Client: The target is an archaeal Rpp14/Pop5 family protein: MTHPRKRYLLLELDLDPQEPGDQKIMYTRLIKTLKDLFGEFGLAQIELRSIESKGNLMIVRCRRGREHMVRCAALMLAFMDGKPIKVRTLRVSGTLNSLKRFLNKGSI

The starting nanobody, numbered sequentially, is: QVQLVESGGGLVQAGGSLRLSCAASGYTFTIYVVGWFRQAPGKEREGVAAMDWGGSVTLYADSVKGRFTISRDKGKNTVYLQMDSLKPEDTATYYCAAEVTPPGRPSTYQWGQGTQVTVSS

In silico complex, binder last:
Amino acid sequence: MTHPRKRYLLLELDLDPQEPGDQKIMYTRLIKTLKDLFGEFGLAQIELRSIESKGNLMIVRCRRGREHMVRCAALMLAFMDGKPIKVRTLRVSGTLNSLKRFLNKGSI
Amino acid sequence: QVQLVESGGGLVQAGGSLRLSCAASGYTFTIYVVGWFRQAPGKEREGVAAMDWGGSVTLYADSVKGRFTISRDKGKNTVYLQMDSLKPEDTATYYCAAEVTPPGRPSTYQWGQGTQVTVSS
């Protein structure tokens, strides 16, 4: 193996600190947004997977070359029905370990 | 800091066209994705169009598909929204947004101040 086929994205979630436990809800909304924007087939091509969450940070994984689809969905999430939820991409890496350092240090 | 400045709004008759521009300026930065959003009085801000900076992905709200076209000029760091077949329902303040990153720093979303589009019947 000489070329990683996956990319990891460290996402920051704009969660209300008074409403705990919403990382799974945010991931579900990201999936729904990707499906709405790109269809079931497009979502499948992204190969999105939730890897790890801590506080307002979440690491997701996608297929190499699909990060831009995830970034577009994150931009559009800002105005979801009912509750505006903001998701922004802090860092993208070919390795999980480089992102886990940021997860352990907290948001920035 | 990156600044986004919209221009090109105005008053137009229904069926007419406008082209909005959004220029990004500032210190060295990379643009990842850009989008156009709009907000009518008393309503929530909604997404209109988005694209990645490389041009491989373009997205539109269903209400504007076939009428609006998002594009960009990489050399000018400028995003455009061509709006054709305008309807009174398109009346809103239009904002551009971009995901940008200074070198070695996390990305942020930057927003413009907005430009008014008014479509009269």

Where is the site?

Consultant: It spans target helices bearing Phe38, Arg71, Leu75 and Phe79, and the strand from Val87 to Arg91. Every structure and outcome here is computed, not measured. Each variant is compared with the baseline, the best design so far.

Client: Binder Tyr109, in CDR3, touches target Leu75 and Arg88 and hydrogen-bonds to the Val87 backbone. Is Tyr109 to Gly likely to reinforce the interaction?

Consultant: No, likely badly undermined. No reliable complex emerges, probably because glycine offers neither ring nor hydroxyl.

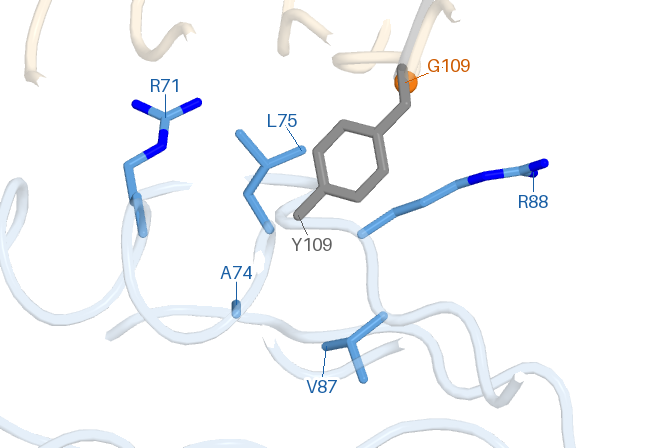
Tyr109 to Gly near target Leu75 and Val87, with old side chains gray, new orange and target residues blue. The close-ups each come from a single predicted structure, whose polar contacts are dashed; the text follows the consensus of the predictions, so the two can differ.

Client: Take Tyr32 to His in CDR1, with Val57 to Leu and Leu59 to Phe in CDR2. The originals touch target Arg71, Phe38, and Leu37, Phe38 and Cys72, respectively. Would the binder hold more firmly?

Consultant: Yes, more firmly in the prediction, making this the baseline. His32 keeps Arg71, Leu57 adds His68 and Met69, and Phe59 meets Leu37 and Met76. Larger hydrophobic groups may suit this greasy patch, but no mutation earns individual credit.

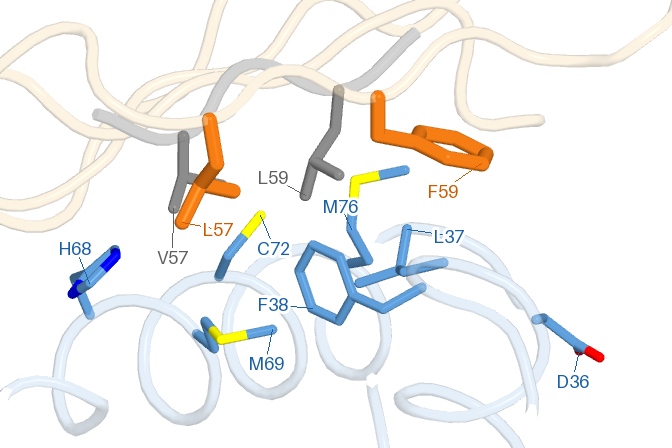
Val57 to Leu and Leu59 to Phe near target Leu37, Phe38 and Met76.

Client: Do Leu57 to Ile, Ser107 to Thr and Tyr109 to Met improve affinity? Leu57 touches target Phe38, His68 and Met69; Ser107 and Tyr109 hydrogen-bond to the target strand.

Consultant: No, predicted affinity drops sharply, with no dependable placement. Methionine cannot replace tyrosine's hydroxyl, though either companion mutation could contribute.

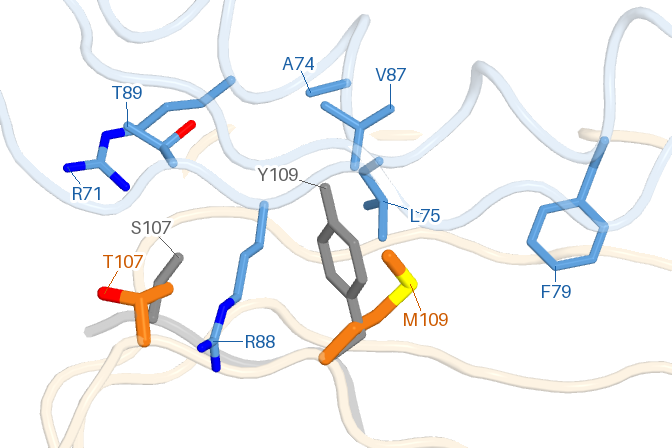
Tyr109 to Met and Ser107 to Thr near target Val87 and Thr89.

Client: Say whether Leu57 to Val, at that same patch, raises binding alongside Arg105 to Ser, in CDR3 without a steady partner.

Consultant: It does, as modelled, and both carry forward. Val57 keeps target His68 and Met69, while Ser105 makes no lasting contact. Binder Phe37 gains target Met80, and binder Arg45 bonds to Phe79's backbone. Contacts at the mutated positions don't explain the gain.

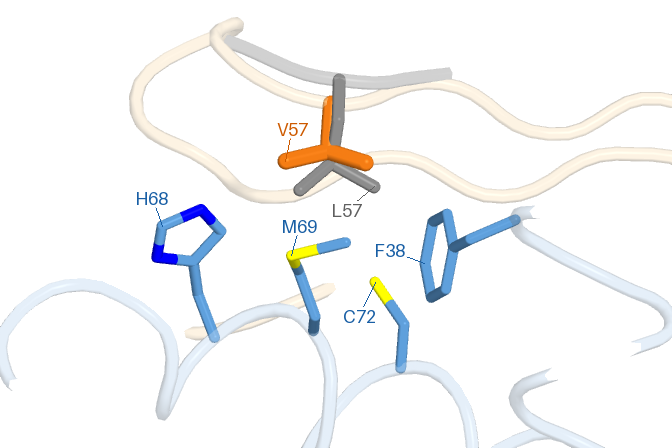
Leu57 to Val near target Phe38, His68 and Met69.

Client: Is Tyr109 to Glu favourable? The tyrosine now touches target Leu75, Ala78 and Arg88 and bonds to the Ala74 and Val87 backbones.

Consultant: No, it is predicted to be unfavourable. Glu109 retains only Leu75. A carboxylate presumably suits this nonpolar surface poorly, and cannot donate a hydrogen bond.

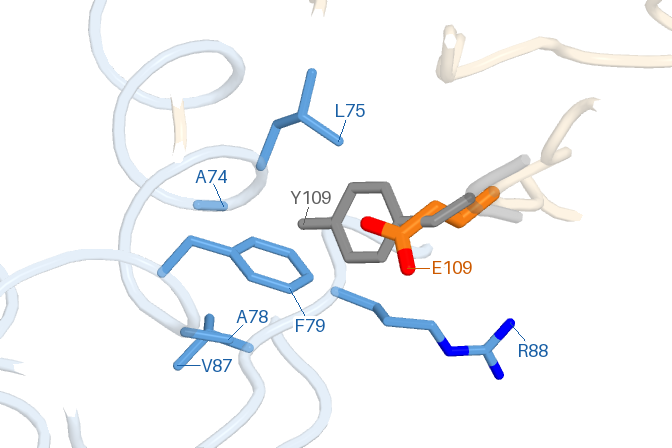
Tyr109 to Glu near target Leu75, Ala78 and Val87.

Client: With Val34 to Met, Asp52 to Leu and Ala97 to Met, does the hold change? Asp52, in CDR2, touches target His68; the others graze Leu75.

Consultant: Yes, the modelled hold is far poorer, and the binder's position uncertain. Two long methionines may crowd the nanobody, or losing aspartate may matter.

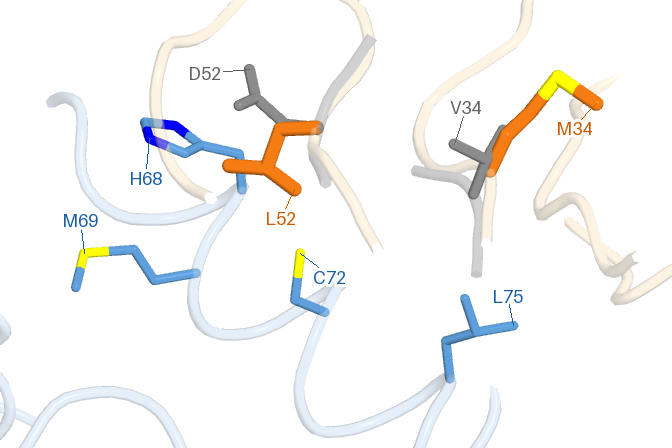
Asp52 to Leu and Val34 to Met, overlaid near target His68 and Leu75.

Client: Are His32 to Thr, Asp52 to Gln and Ser107 to Trp likely to reinforce binding? His32 touches target Arg71, Asp52 touches His68, and Ser107 brushes the strand.

Consultant: No, likely left about as is, so the baseline stays. The binder docks differently, with Thr32 on target Phe79 and Trp107 on Arg29 and Phe79. That says little about their fit in the original arrangement.

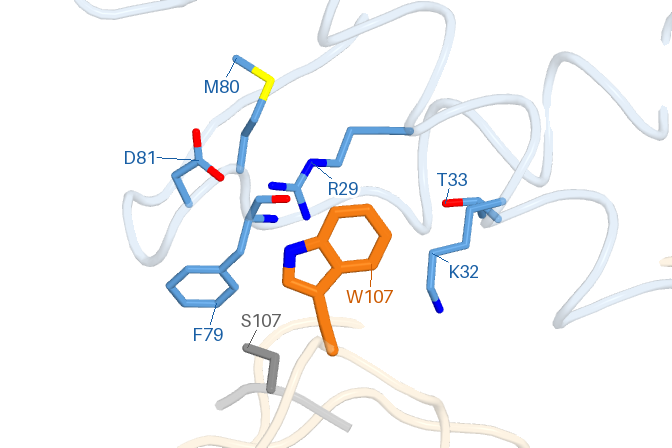
Ser107 to Trp, overlaid near target Arg29, Lys32 and Phe79.

Client: Binder Gly35 just reaches target Leu75. Would Gly35 to Ala hold more firmly?

Consultant: No, about as firmly in the model, and it isn't kept. The methyl rests against Leu75, apparently fitting without adding much.

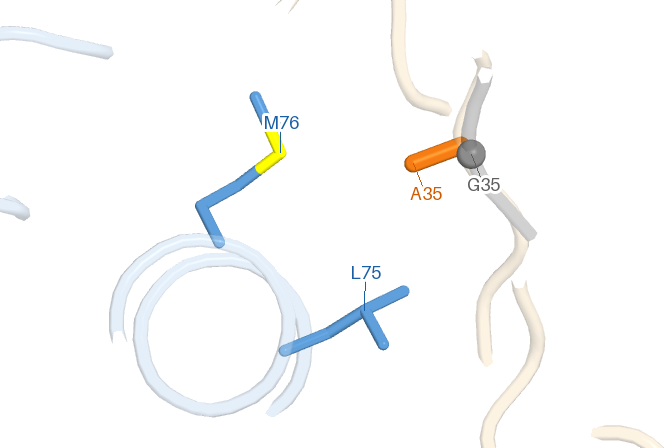
Gly35 to Ala near target Leu75 and Met76.

Client: Does Pro106 to Phe improve affinity? This CDR3 proline skims target Arg88 and Leu90.

Consultant: Yes, predicted affinity improves, giving a new baseline. Phe106 nestles against target Leu90, Arg91, Phe102 and Ile108, plausibly covering a hydrophobic patch that proline underfills. Binder Tyr109's hydrogen bond moves to the Thr89 backbone.

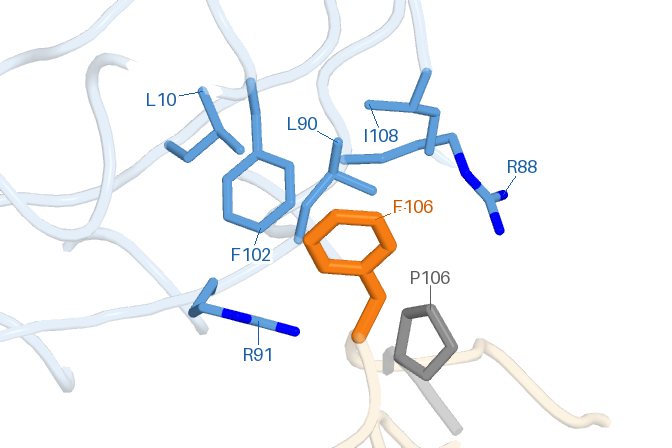
Pro106 to Phe near target Leu90, Phe102 and Ile108.

Client: Say whether Val33 to Glu, Asp52 to Gly and Ser105 to Phe raise binding. Val33 touches target Arg71, Cys72 and Leu75, Asp52 touches His68, and Ser105 grazes Arg91.

Consultant: They don't; predicted binding falls steeply, without a trustworthy arrangement. Burying glutamate against Leu75 is one plausible cause.

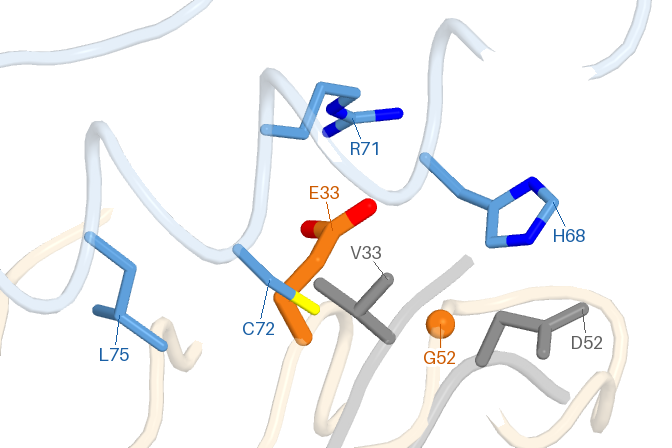
Val33 to Glu and Asp52 to Gly near target His68, Arg71 and Leu75.

Client: Are Phe59 to Met, Ser107 to Tyr and Tyr109 to Phe favourable? Phe59 touches target Leu37 and Met76, Ser107 pairs backbones with Leu90, and Tyr109 links Leu75 and Phe79 to the strand.

Consultant: No, strongly unfavourable as computed. The binder shifts. Met59 adds Cys72 and Tyr107 reaches Arg71, but both hydrogen bonds to the strand vanish, and Phe109 keeps only Leu75. The missing hydroxyl and the bulk at 107 are both suspects.

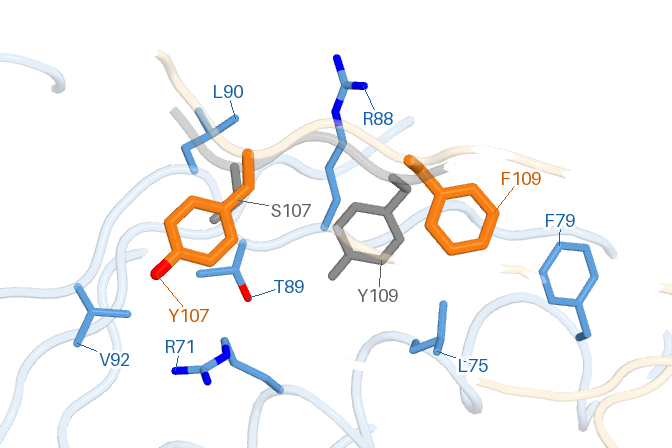
Tyr109 to Phe and Ser107 to Tyr near target Leu75, Thr89 and Leu90.

Client: With Val34 to Ile, Val57 to Leu and Glu99 to Leu, does the hold change? Val34 brushes target Leu75, Val57 touches Phe38 and Met69, and CDR3's Glu99 forms a salt bridge with Arg71.

Consultant: Yes, it is predicted to loosen greatly, with no convincing docking. Leucine cannot pair with arginine's charge, a likely contributor.

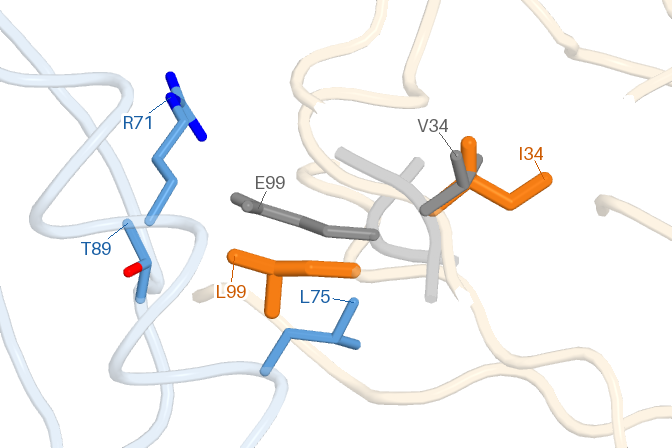
Glu99 to Leu and Val34 to Ile, overlaid near target Arg71 and Leu75.

Client: Are His32 to Tyr and Ser56 to Asn likely to reinforce binding? His32 lies against target Arg71, and Ser56 skims His68.

Consultant: No, likely undermined. Both keep their partners, while binder Phe37 loses target Met80. The cause is unclear.

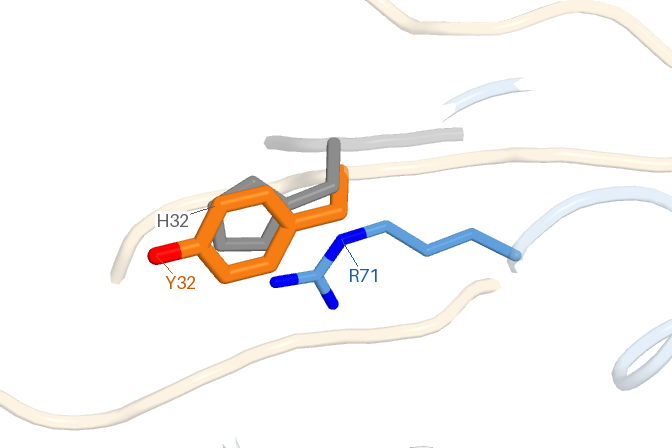
His32 to Tyr beside target Arg71.

Client: Would Asp52 to Tyr alone, beside target His68, hold more firmly?

Consultant: No, far less firmly in the prediction. Tyr52 keeps His68, adds Met69 and bonds to its backbone, while binder Phe37 loses target Met80. Extra contacts evidently guarantee nothing; a small acidic group may suit the histidine better in this arrangement.

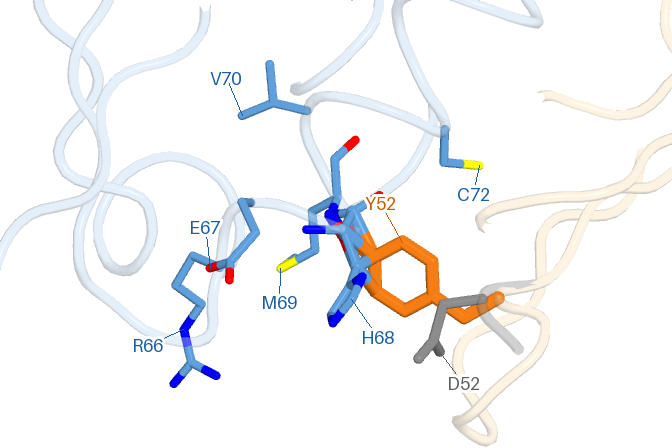
Asp52 to Tyr near target His68 and Met69.

Client: Do Gly35 to Ile, Glu99 to Tyr and Phe106 to Tyr improve affinity? The originals respectively graze target Leu75, pair with Arg71 and cover the Leu90 patch.

Consultant: No, expected affinity drops heavily, and the complex is poorly defined. Crowding at 35, the lost charge or a hydroxyl in the hydrophobic patch could each contribute.

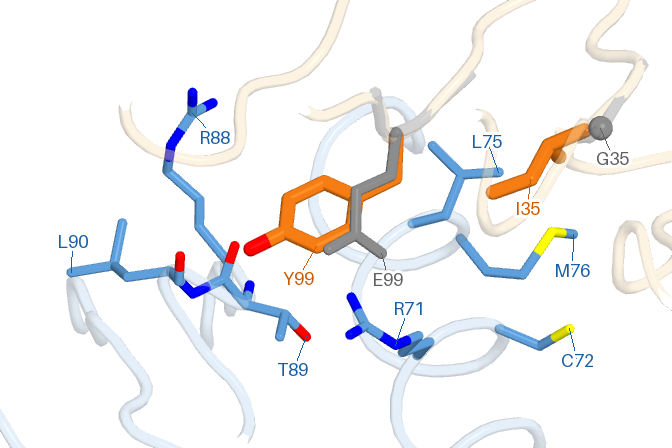
Glu99 to Tyr and Gly35 to Ile, overlaid near target Arg71 and Leu75.

Client: Say whether Ala50 to Met and Ser107 to Met raise binding. Ala50 brushes target Met76, and Ser107 lies along Leu90.

Consultant: They don't; modelled binding is much lower. Met50 reaches target Cys72, Leu75 and Met76, and Met107 adds Arg71, Thr89 and Val92. However, binder Phe37, Arg45 and Val57 lose contacts, so the bulk may unseat other parts of the interface.

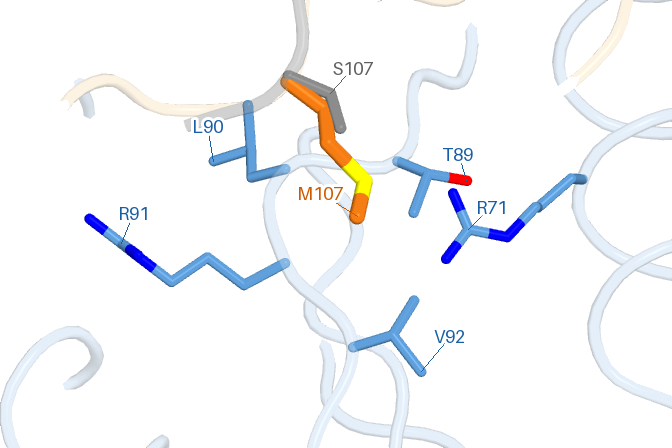
Ser107 to Met near target Arg71, Leu90 and Val92.

Client: Are Glu99 to Leu, Gly104 to Ser and Ser107 to Ile favourable? Glu99 pairs with target Arg71 and Ser107 with Leu90's backbone; Gly104 has no steady partner.

Consultant: No, the prediction is very unfavourable. The binder sits differently, Leu99 grazing target Ala78 and Phe79, Ile107 touching Lys86, and Ser104 still unengaged. Losing both pairings may release CDR3.

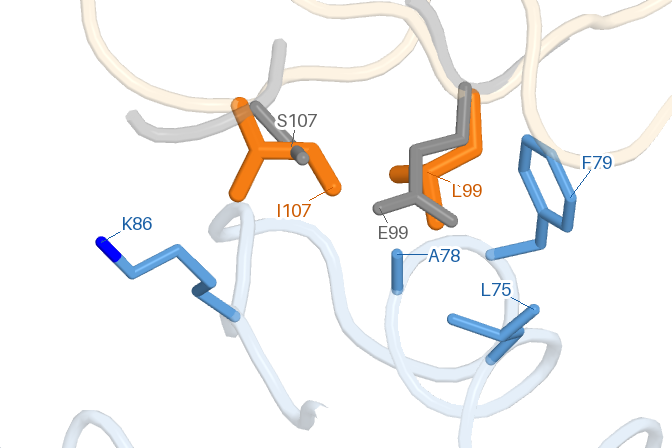
Glu99 to Leu and Ser107 to Ile, overlaid near target Phe79 and Lys86.

Client: Which design is best overall?

Consultant: The one combining Tyr32 to His, Leu59 to Phe, Arg105 to Ser and Pro106 to Phe. It is predicted to bind far better than the start, with a confidently modelled interface: QVQLVESGGGLVQAGGSLRLSCAASGYTFTIHVVGWFRQAPGKEREGVAAMDWGGSVTFYADSVKGRFTISRDKGKNTVYLQMDSLKPEDTATYYCAAEVTPPGSFSTYQWGQGTQVTVSS

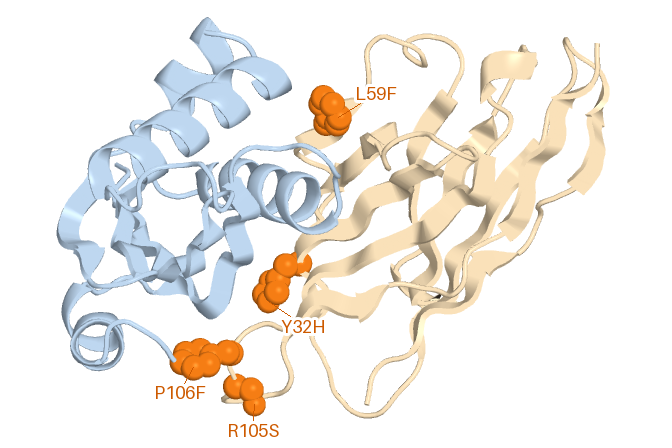
The final complex, target pale blue and binder pale orange, with changed side chains as orange spheres.

Client: What does this target want from a binder?

Consultant: The predictions favor hydrophobic cover of its helices by binder Val33, Phe37, Val57, Phe59 and Trp111, and phenylalanine at 106 against target Leu90, Phe102 and Ile108. They favor Tyr109, whose ring meets target Leu75 while its hydroxyl bonds to the strand's backbone.

They also favor keeping binder Glu99 opposite target Arg71, binder Arg45 opposite target Asp81, and a small Asp52 beside target His68. His32 and Ser105 belong to the best design, although neither is tested alone.

They argue against replacing Tyr109 or putting tyrosine at 52. More tentatively, since those mutations come in groups, they argue against removing Glu99's charge, charging position 33, or adding bulk at 34, 50, 97 and 107.